# Side-chain swaps in a minibinder for a Bdellovibrionales phosphatase-domain protein

An arginine, with its long, positively charged side chain, stands on a loop beside a short helix. It belongs to our target, a phosphotyrosine protein phosphatase I domain-containing protein from unclassified Bdellovibrionales.

Target sequence, possibly one domain of the protein: MKGILFLCVENHARSQMAEGLARHFLGHQNDIYSAGSKPAKRVHPMATAVMAEIGIDISGQYPKSIDTIDLSKIQLIVTLCADEECPKIPSKIRHERWAISDPSYNAKEQTNEQIRKFRKIRDSLRQLVLNLRAADQVW

Starting minibinder, 79 residues: PPPRFKGPEDAEPEARRLSDLVHEIEQAKNRRELLRAAGKVKRELPYFTPKGRELLLEIAIPIIRIRMRKFAREERARQ

All structures and binding outcomes here are computed, not measured. Each step is compared with the parent sequence, the best design up to that point. Swaps are always in the binder, which begins without a reliable pose on the target.

## Step 1: Ile63 to Gln

Problem: Should I expect Ile63 to Gln to boost binding?

Solution: No, expect a decline. A polar amide replaces a hydrophobic side chain in binder helix 3. Neither version docks convincingly, so contacts cannot explain the loss.

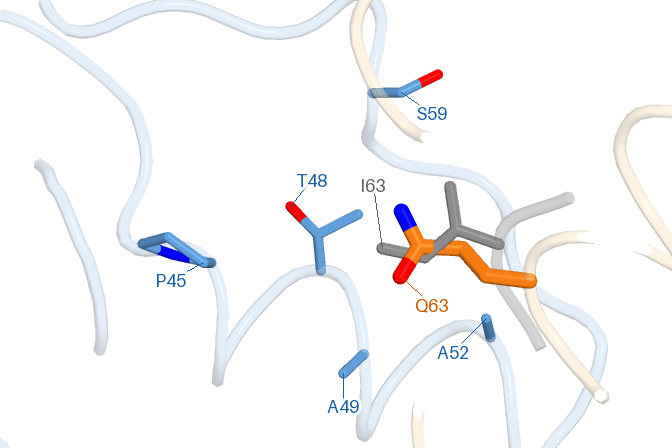
Ile63 to Gln near target Thr48, Ala49 and Ala52, with the old side chain gray, the new one orange and target residues blue. Throughout, dashed lines are the polar contacts of just the one model drawn; the discussion ignores those that don't recur across predictions.

## Step 2: Asp20 to Gln, Pro62 to Arg, Arg67 to Tyr

Problem: What happens to predicted affinity when these three swaps are introduced?

Solution: It falls. Helix 1 loses a negative charge, while helix 3 trades a proline for an aromatic ring and relocates a positive charge. The pose stays uncertain, and no swap can be singled out.

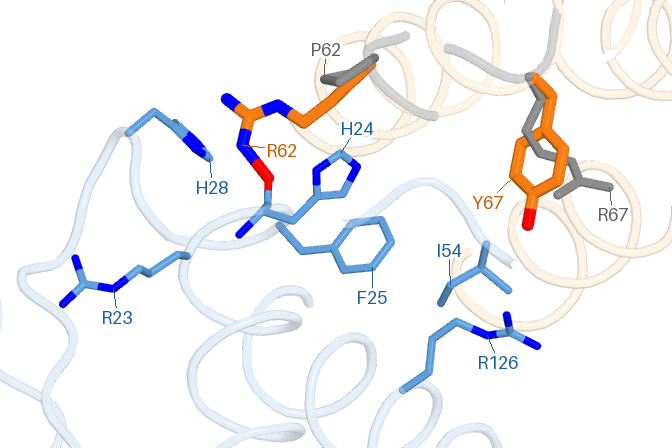
Pro62 to Arg and Arg67 to Tyr, with the old binder overlaid on the new pose, near target His24, Phe25 and Arg126.

## Step 3: Ile59 to Trp, Pro62 to Met, Ile63 to Ser

Problem: What is the verdict on this trio?

Solution: It is predicted to be detrimental. Two neighbors in helix 3 grow and a third becomes small and polar, but no dependable interface emerges to show why this hurts.

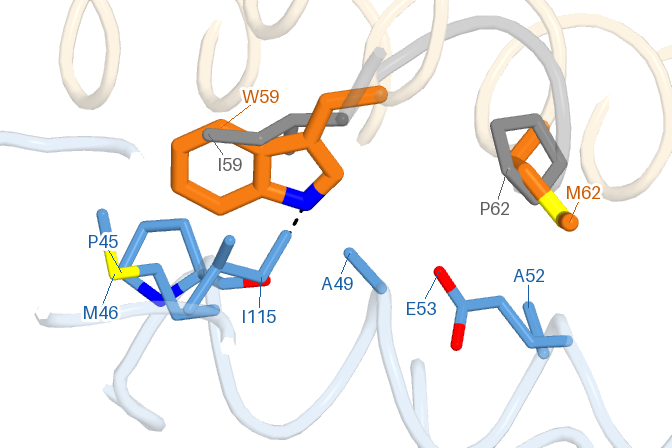
Ile59 to Trp and Pro62 to Met near target Met46, Ala49 and Glu53.

## Step 4: Ile66 to Gly

Problem: Is Ile66 to Gly expected to enhance or reduce affinity?

Solution: It is expected to reduce it. Glycine removes the side chain and tends to loosen helices, a plausible cause that the unsettled pose cannot confirm.

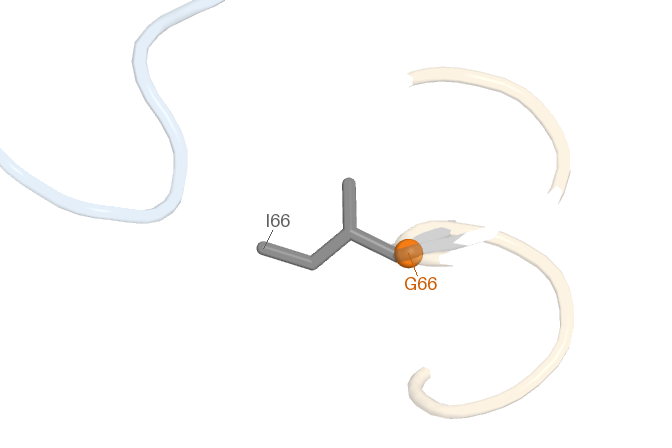
Ile66 to Gly, with the old binder overlaid on the new pose and no target residue close enough to draw.

## Step 5: Ser19 to Thr, Lys51 to Arg, Ile66 to Trp

Problem: Do these swaps compromise predicted binding relative to the parent sequence?

Solution: Yes, they do. Two are conservative, while tryptophan adds considerable bulk to helix 3. With docking still uncertain, the cause is unresolved.

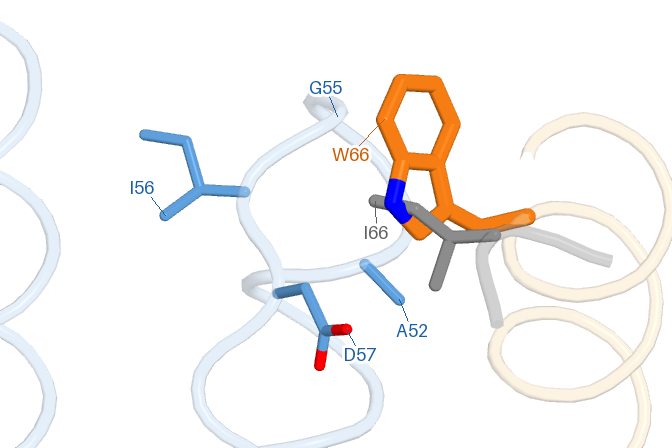
Ile66 to Trp near target Ala52, Gly55, Ile56 and Asp57.

## Step 6: Asp20 to Glu, Ile59 to Leu, Pro62 to His

Problem: Does this combination compromise recognition of the target?

Solution: Yes, modelled recognition suffers. Position 20 stays acidic, 59 stays hydrophobic and 62 gains a polar ring. There are no trustworthy contacts to compare.

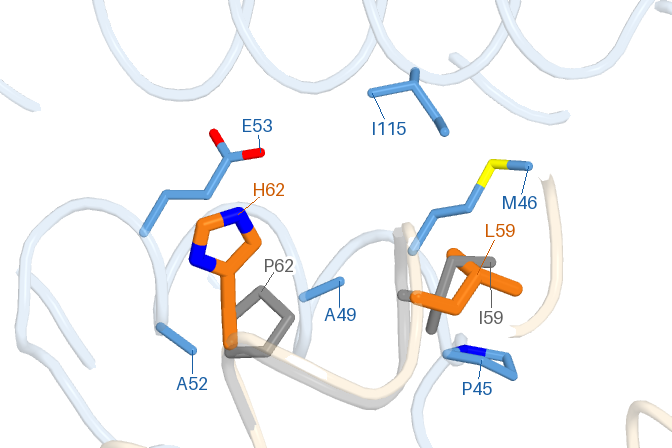
Ile59 to Leu and Pro62 to His near target Met46, Ala49 and Glu53.

## Step 7: Ile63 to Trp

Problem: Should I expect Ile63 to Trp to boost binding?

Solution: No, a decline is predicted. A large aromatic ring, like the earlier amide, fares worse than isoleucine and leaves the binder's placement in doubt.

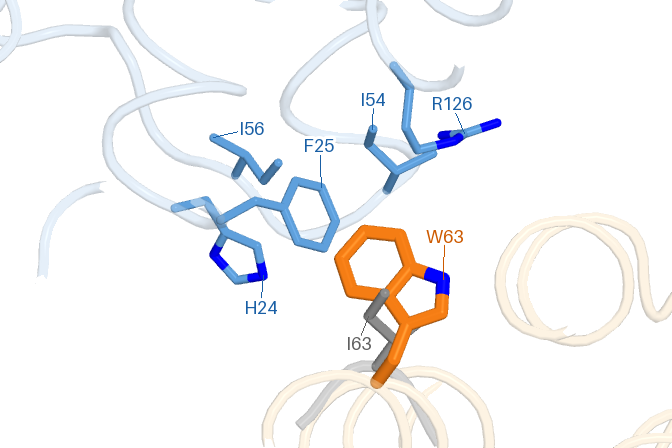
Ile63 to Trp, with the old binder overlaid on the new pose, near target His24, Phe25 and Ile54.

## Step 8: Glu58 to Met

Problem: What happens to predicted affinity when Glu58 to Met is introduced?

Solution: It rises sharply. The binder now has a well-defined pose, with Met58 in helix 3 resting against target Ile115. A flexible hydrophobic chain probably suits that nonpolar neighbor better than a carboxylate, which is costly to shield from water. This design becomes the parent sequence.

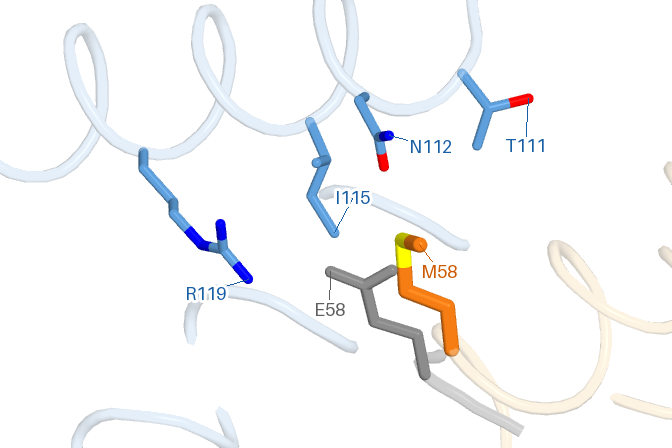
Glu58 to Met near target Thr111, Asn112, Ile115 and Arg119.

## Step 9: Glu26 to Asp

Problem: What is the verdict on Glu26 to Asp?

Solution: It is predicted to be strongly detrimental. In helix 1, Glu26 hydrogen-bonds to target Thr48 and lies against Thr48 and Ser59. Aspartate keeps the charge, yet the defined pose is lost, perhaps because it is one carbon too short.

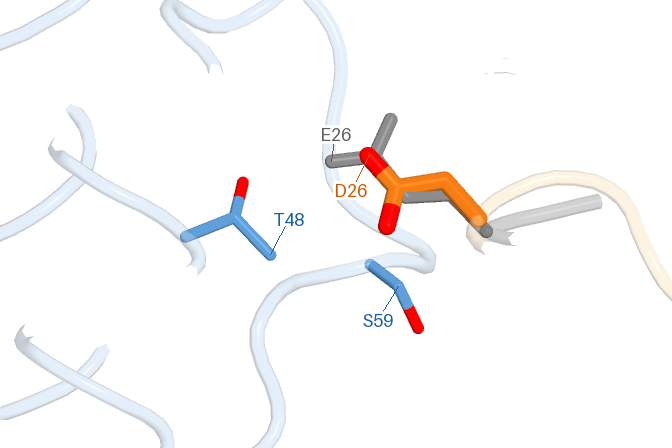
Glu26 to Asp near target Thr48 and Ser59.

## Step 10: Pro62 to Met

Problem: Is Pro62 to Met expected to enhance or reduce affinity?

Solution: It is expected to reduce it greatly. Pro62 sits against target Glu53, whereas the methionine variant has no convincing placement. Proline's compact ring, or its effect on the shape of helix 3, may matter here.

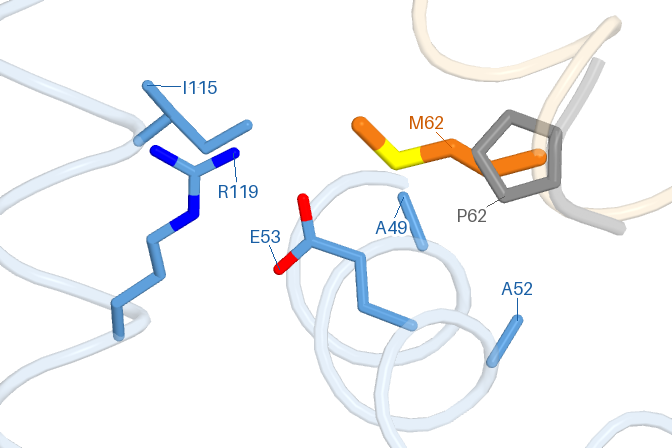
Pro62 to Met near target Ala49, Ala52 and Glu53.

## Step 11: Glu26 to Arg

Problem: Does Glu26 to Arg compromise predicted binding relative to the parent sequence?

Solution: Yes, severely. The pose shifts, and Arg26 leaves target Thr48 and Ser59 to hydrogen-bond with the backbone of target Glu53 and touch target Ile54 and Gly55. Binder Glu54 gains a hydrogen bond to target Thr111, but binder His23, Ile59 and Pro62 lose their packing against target Arg42, Met46 and Glu53, respectively. The new bonds apparently cannot pay for the disrupted fit.

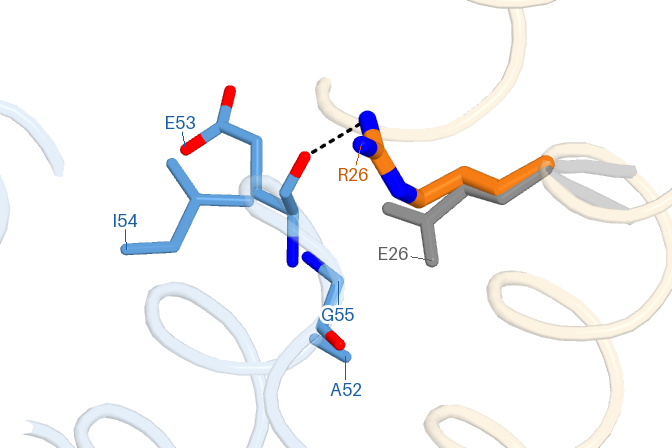
Glu26 to Arg, with the old binder overlaid on the new pose, near target Glu53, Ile54 and Gly55.

## Step 12: Asp20 to Lys, Glu54 to Asp, Arg67 to Ser

Problem: Do these three swaps compromise recognition of the target?

Solution: Yes, predicted recognition drops steeply. In the parent sequence, Asp20 forms a salt bridge with target Arg42, Glu54 grazes target Asn112, and Arg67 pairs with target Asp57 while hydrogen-bonding to Ser59. The variant no longer docks reliably. Removing two salt bridges is a likely cause, though their shares cannot be separated.

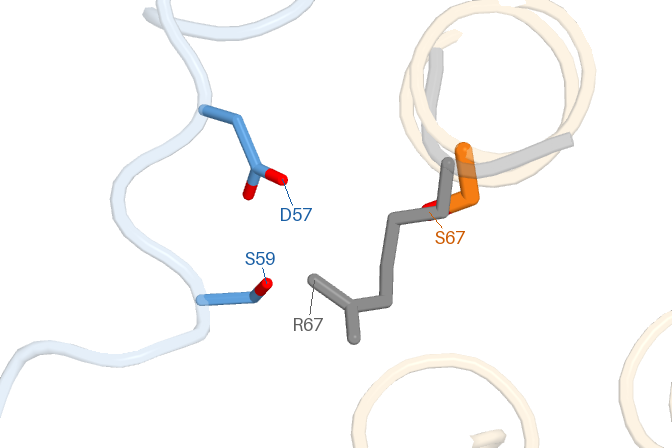
Arg67 to Ser near target Asp57 and Ser59.

## Step 13: Arg67 to Ala

Problem: Should I expect Arg67 to Ala to boost binding?

Solution: No, expect a large decline. A methyl group cannot replace arginine's salt bridge to target Asp57 or its hydrogen bond to Ser59, and the pose becomes uncertain. Losing this helix 3 arginine is damaging even on its own.

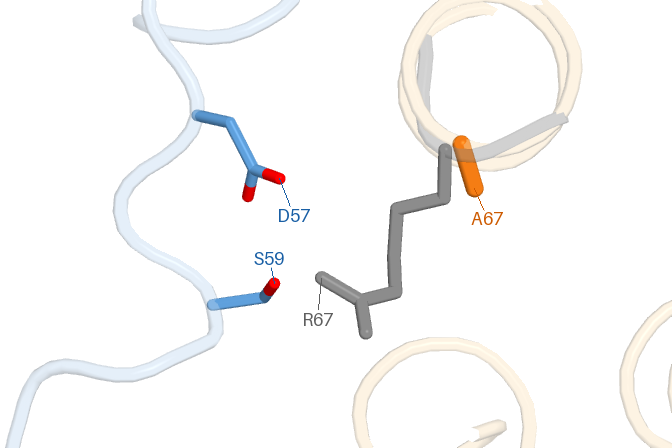
Arg67 to Ala near target Asp57 and Ser59.

## Step 14: Ile63 to Gln

Problem: What happens to predicted affinity when Ile63 to Gln is introduced alongside Met58?

Solution: It falls sharply. Ile63 covers target Thr48 and Ala49, and with glutamine the binder loses its clear placement. This helical surface seems to prefer a medium-sized hydrophobic partner, consistent with the earlier glutamine and tryptophan results.

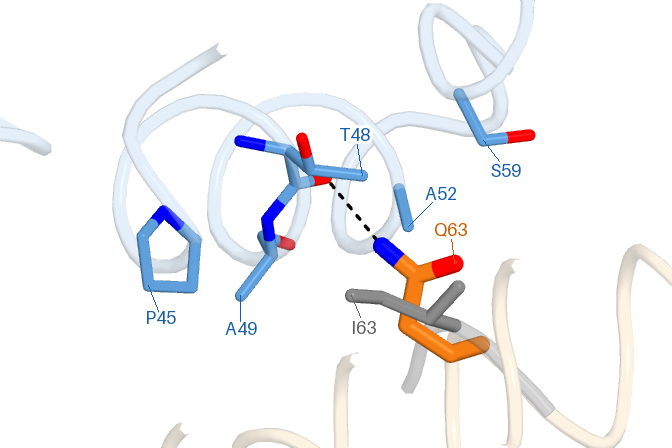
Ile63 to Gln near target Pro45, Thr48, Ala49 and Ala52.

## Step 15: Glu26 to His

Problem: What is the verdict on Glu26 to His?

Solution: It is predicted to be highly detrimental. Glutamate's contacts with target Thr48 and Ser59 give way to an unresolved pose. Histidine can hydrogen-bond, but together with aspartate and arginine it suggests that this position needs both reach and negative charge.

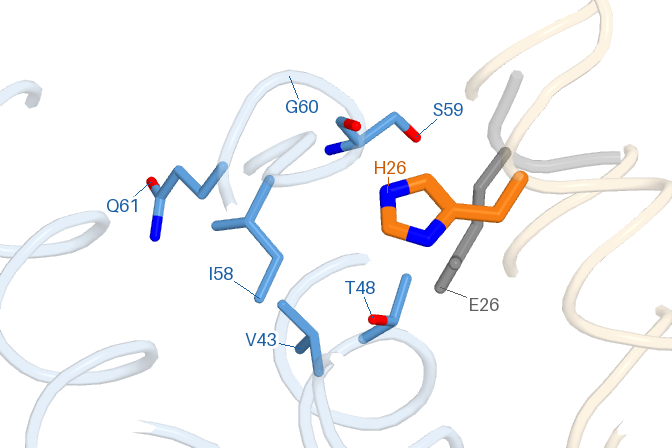
Glu26 to His near target Val43, Thr48 and Ser59.

## Step 16: Ile66 to Val

Problem: Is Ile66 to Val expected to enhance or reduce affinity?

Solution: It is expected to enhance it. Valine keeps isoleucine's contacts with target Ala52, Gly55 and Asp57 but drops Ile56. Binder Pro62 gains target Ala52, and Glu26 takes over the salt bridge to target Arg42 from Asp20. A slightly smaller side chain may let the helix settle better, while the earlier glycine result suggests a limit to shrinking. Val66 joins the parent sequence.

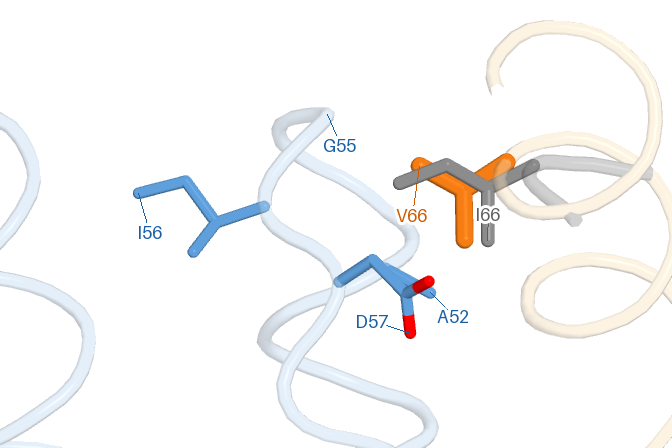
Ile66 to Val near target Ala52, Gly55, Ile56 and Asp57.

## Step 17: Ser19 to Asp, His23 to Trp, Leu35 to Glu

Problem: Do these swaps compromise predicted binding relative to the parent sequence?

Solution: No, they improve it. In helix 1, Asp19 keeps serine's backbone hydrogen bond to target Arg42 but loses its other one. Trp23 lies against Arg42, as histidine did. Position 35, in helix 2, makes no lasting target contact before or after. A broader ring and a nearby negative charge could both suit arginine, but no swap is tested alone. All three enter the parent sequence.

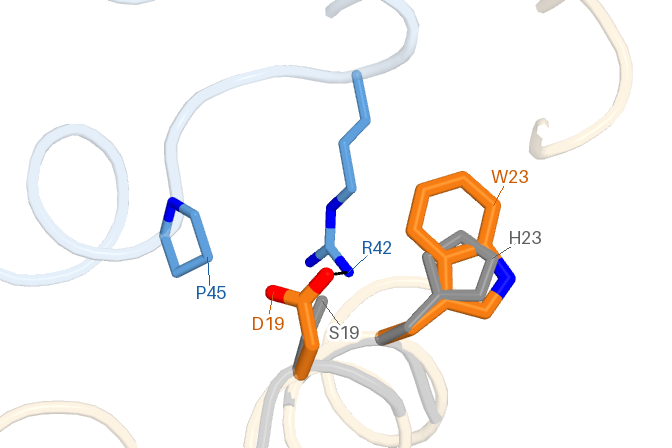
Ser19 to Asp and His23 to Trp near target Arg42 and Pro45.

## Step 18: Glu26 to Val, Lys51 to Arg, Ile63 to Val

Problem: Does this combination compromise recognition of the target?

Solution: Yes, modelled recognition weakens. Val26 still touches target Ser59 but loses the Arg42 salt bridge and Thr48 hydrogen bond. Val63 keeps target Thr48 and Ala49 and adds Ala52, while Arg51 brushes Gln110 and Thr111, where lysine had no stable contact. Binder Asp19 and Ile59 also let go of target Arg42 and Met46, respectively. Earlier steps make losing Glu26 the main suspect, without proving it.

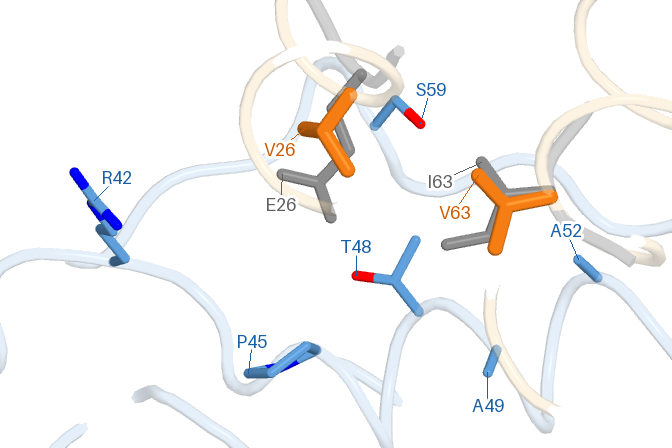
Ile63 to Val and Glu26 to Val near target Arg42, Thr48, Ala49 and Ser59.

## Step 19: Arg67 to Asp

Problem: Should I expect Arg67 to Asp to boost binding?

Solution: No, a steep decline is predicted. Arginine's bonds to target Asp57 and Ser59 disappear, along with any dependable pose. Repulsion from Asp57 may contribute, but neutral alanine also fares badly, so losing arginine is probably enough.

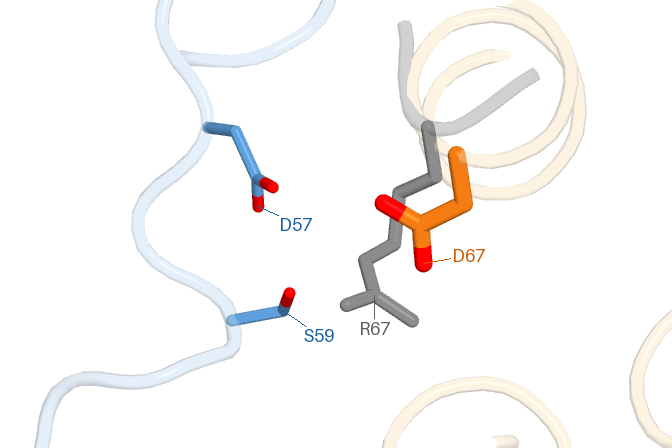
Arg67 to Asp near target Asp57 and Ser59.

## The resulting design

The best design, from step 17, carries Asp19, Trp23, Glu35, Met58 and Val66. It is predicted to bind far better than the start, with a confidently modelled interface.

Final sequence: PPPRFKGPEDAEPEARRLDDLVWEIEQAKNRRELERAAGKVKRELPYFTPKGRELLLMIAIPIIRVRMRKFAREERARQ

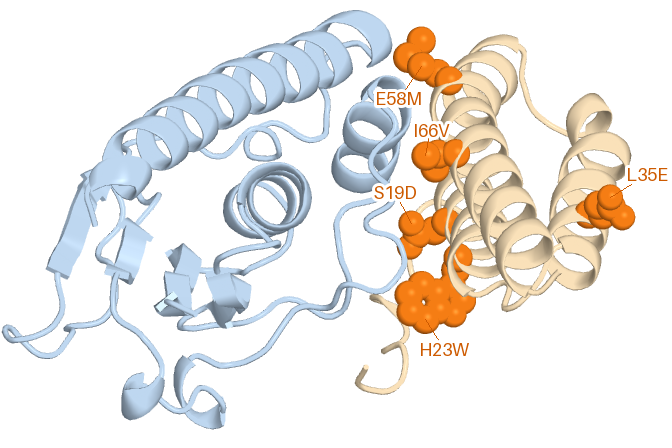
The final complex, with the target pale blue, the binder pale orange and side chains that differ from the start as orange spheres.

## What this target wants

The predictions favor a hydrophobic face on binder helix 3. Met58 meets target Ile115, the pairing behind the largest gain, and Leu55 meets Thr111. Ile59 covers target Pro45, Met46 and Ala49, while Ile63 covers Thr48 and Ala49. Compact residues suit the remainder, with Pro62 against target Ala52 and Glu53, and Val66 against Ala52 and the Gly55 to Asp57 loop.

They also favor complementary charges around that face. Binder Glu26 reaches target Arg42 and Thr48, with Asp19 and Trp23 also engaging Arg42. Binder Arg67 bonds to target Asp57 and Ser59, and Lys70 adds another salt bridge to Asp57. Binder Arg4 lies near the like-charged target Arg42, a possible liability that remains untested.

The modelled results argue against shortening Glu26 or removing its charge, replacing Arg67, or returning to glutamate at 58. They also disfavor methionine at 62, glutamine or tryptophan at 63, and glycine at 66.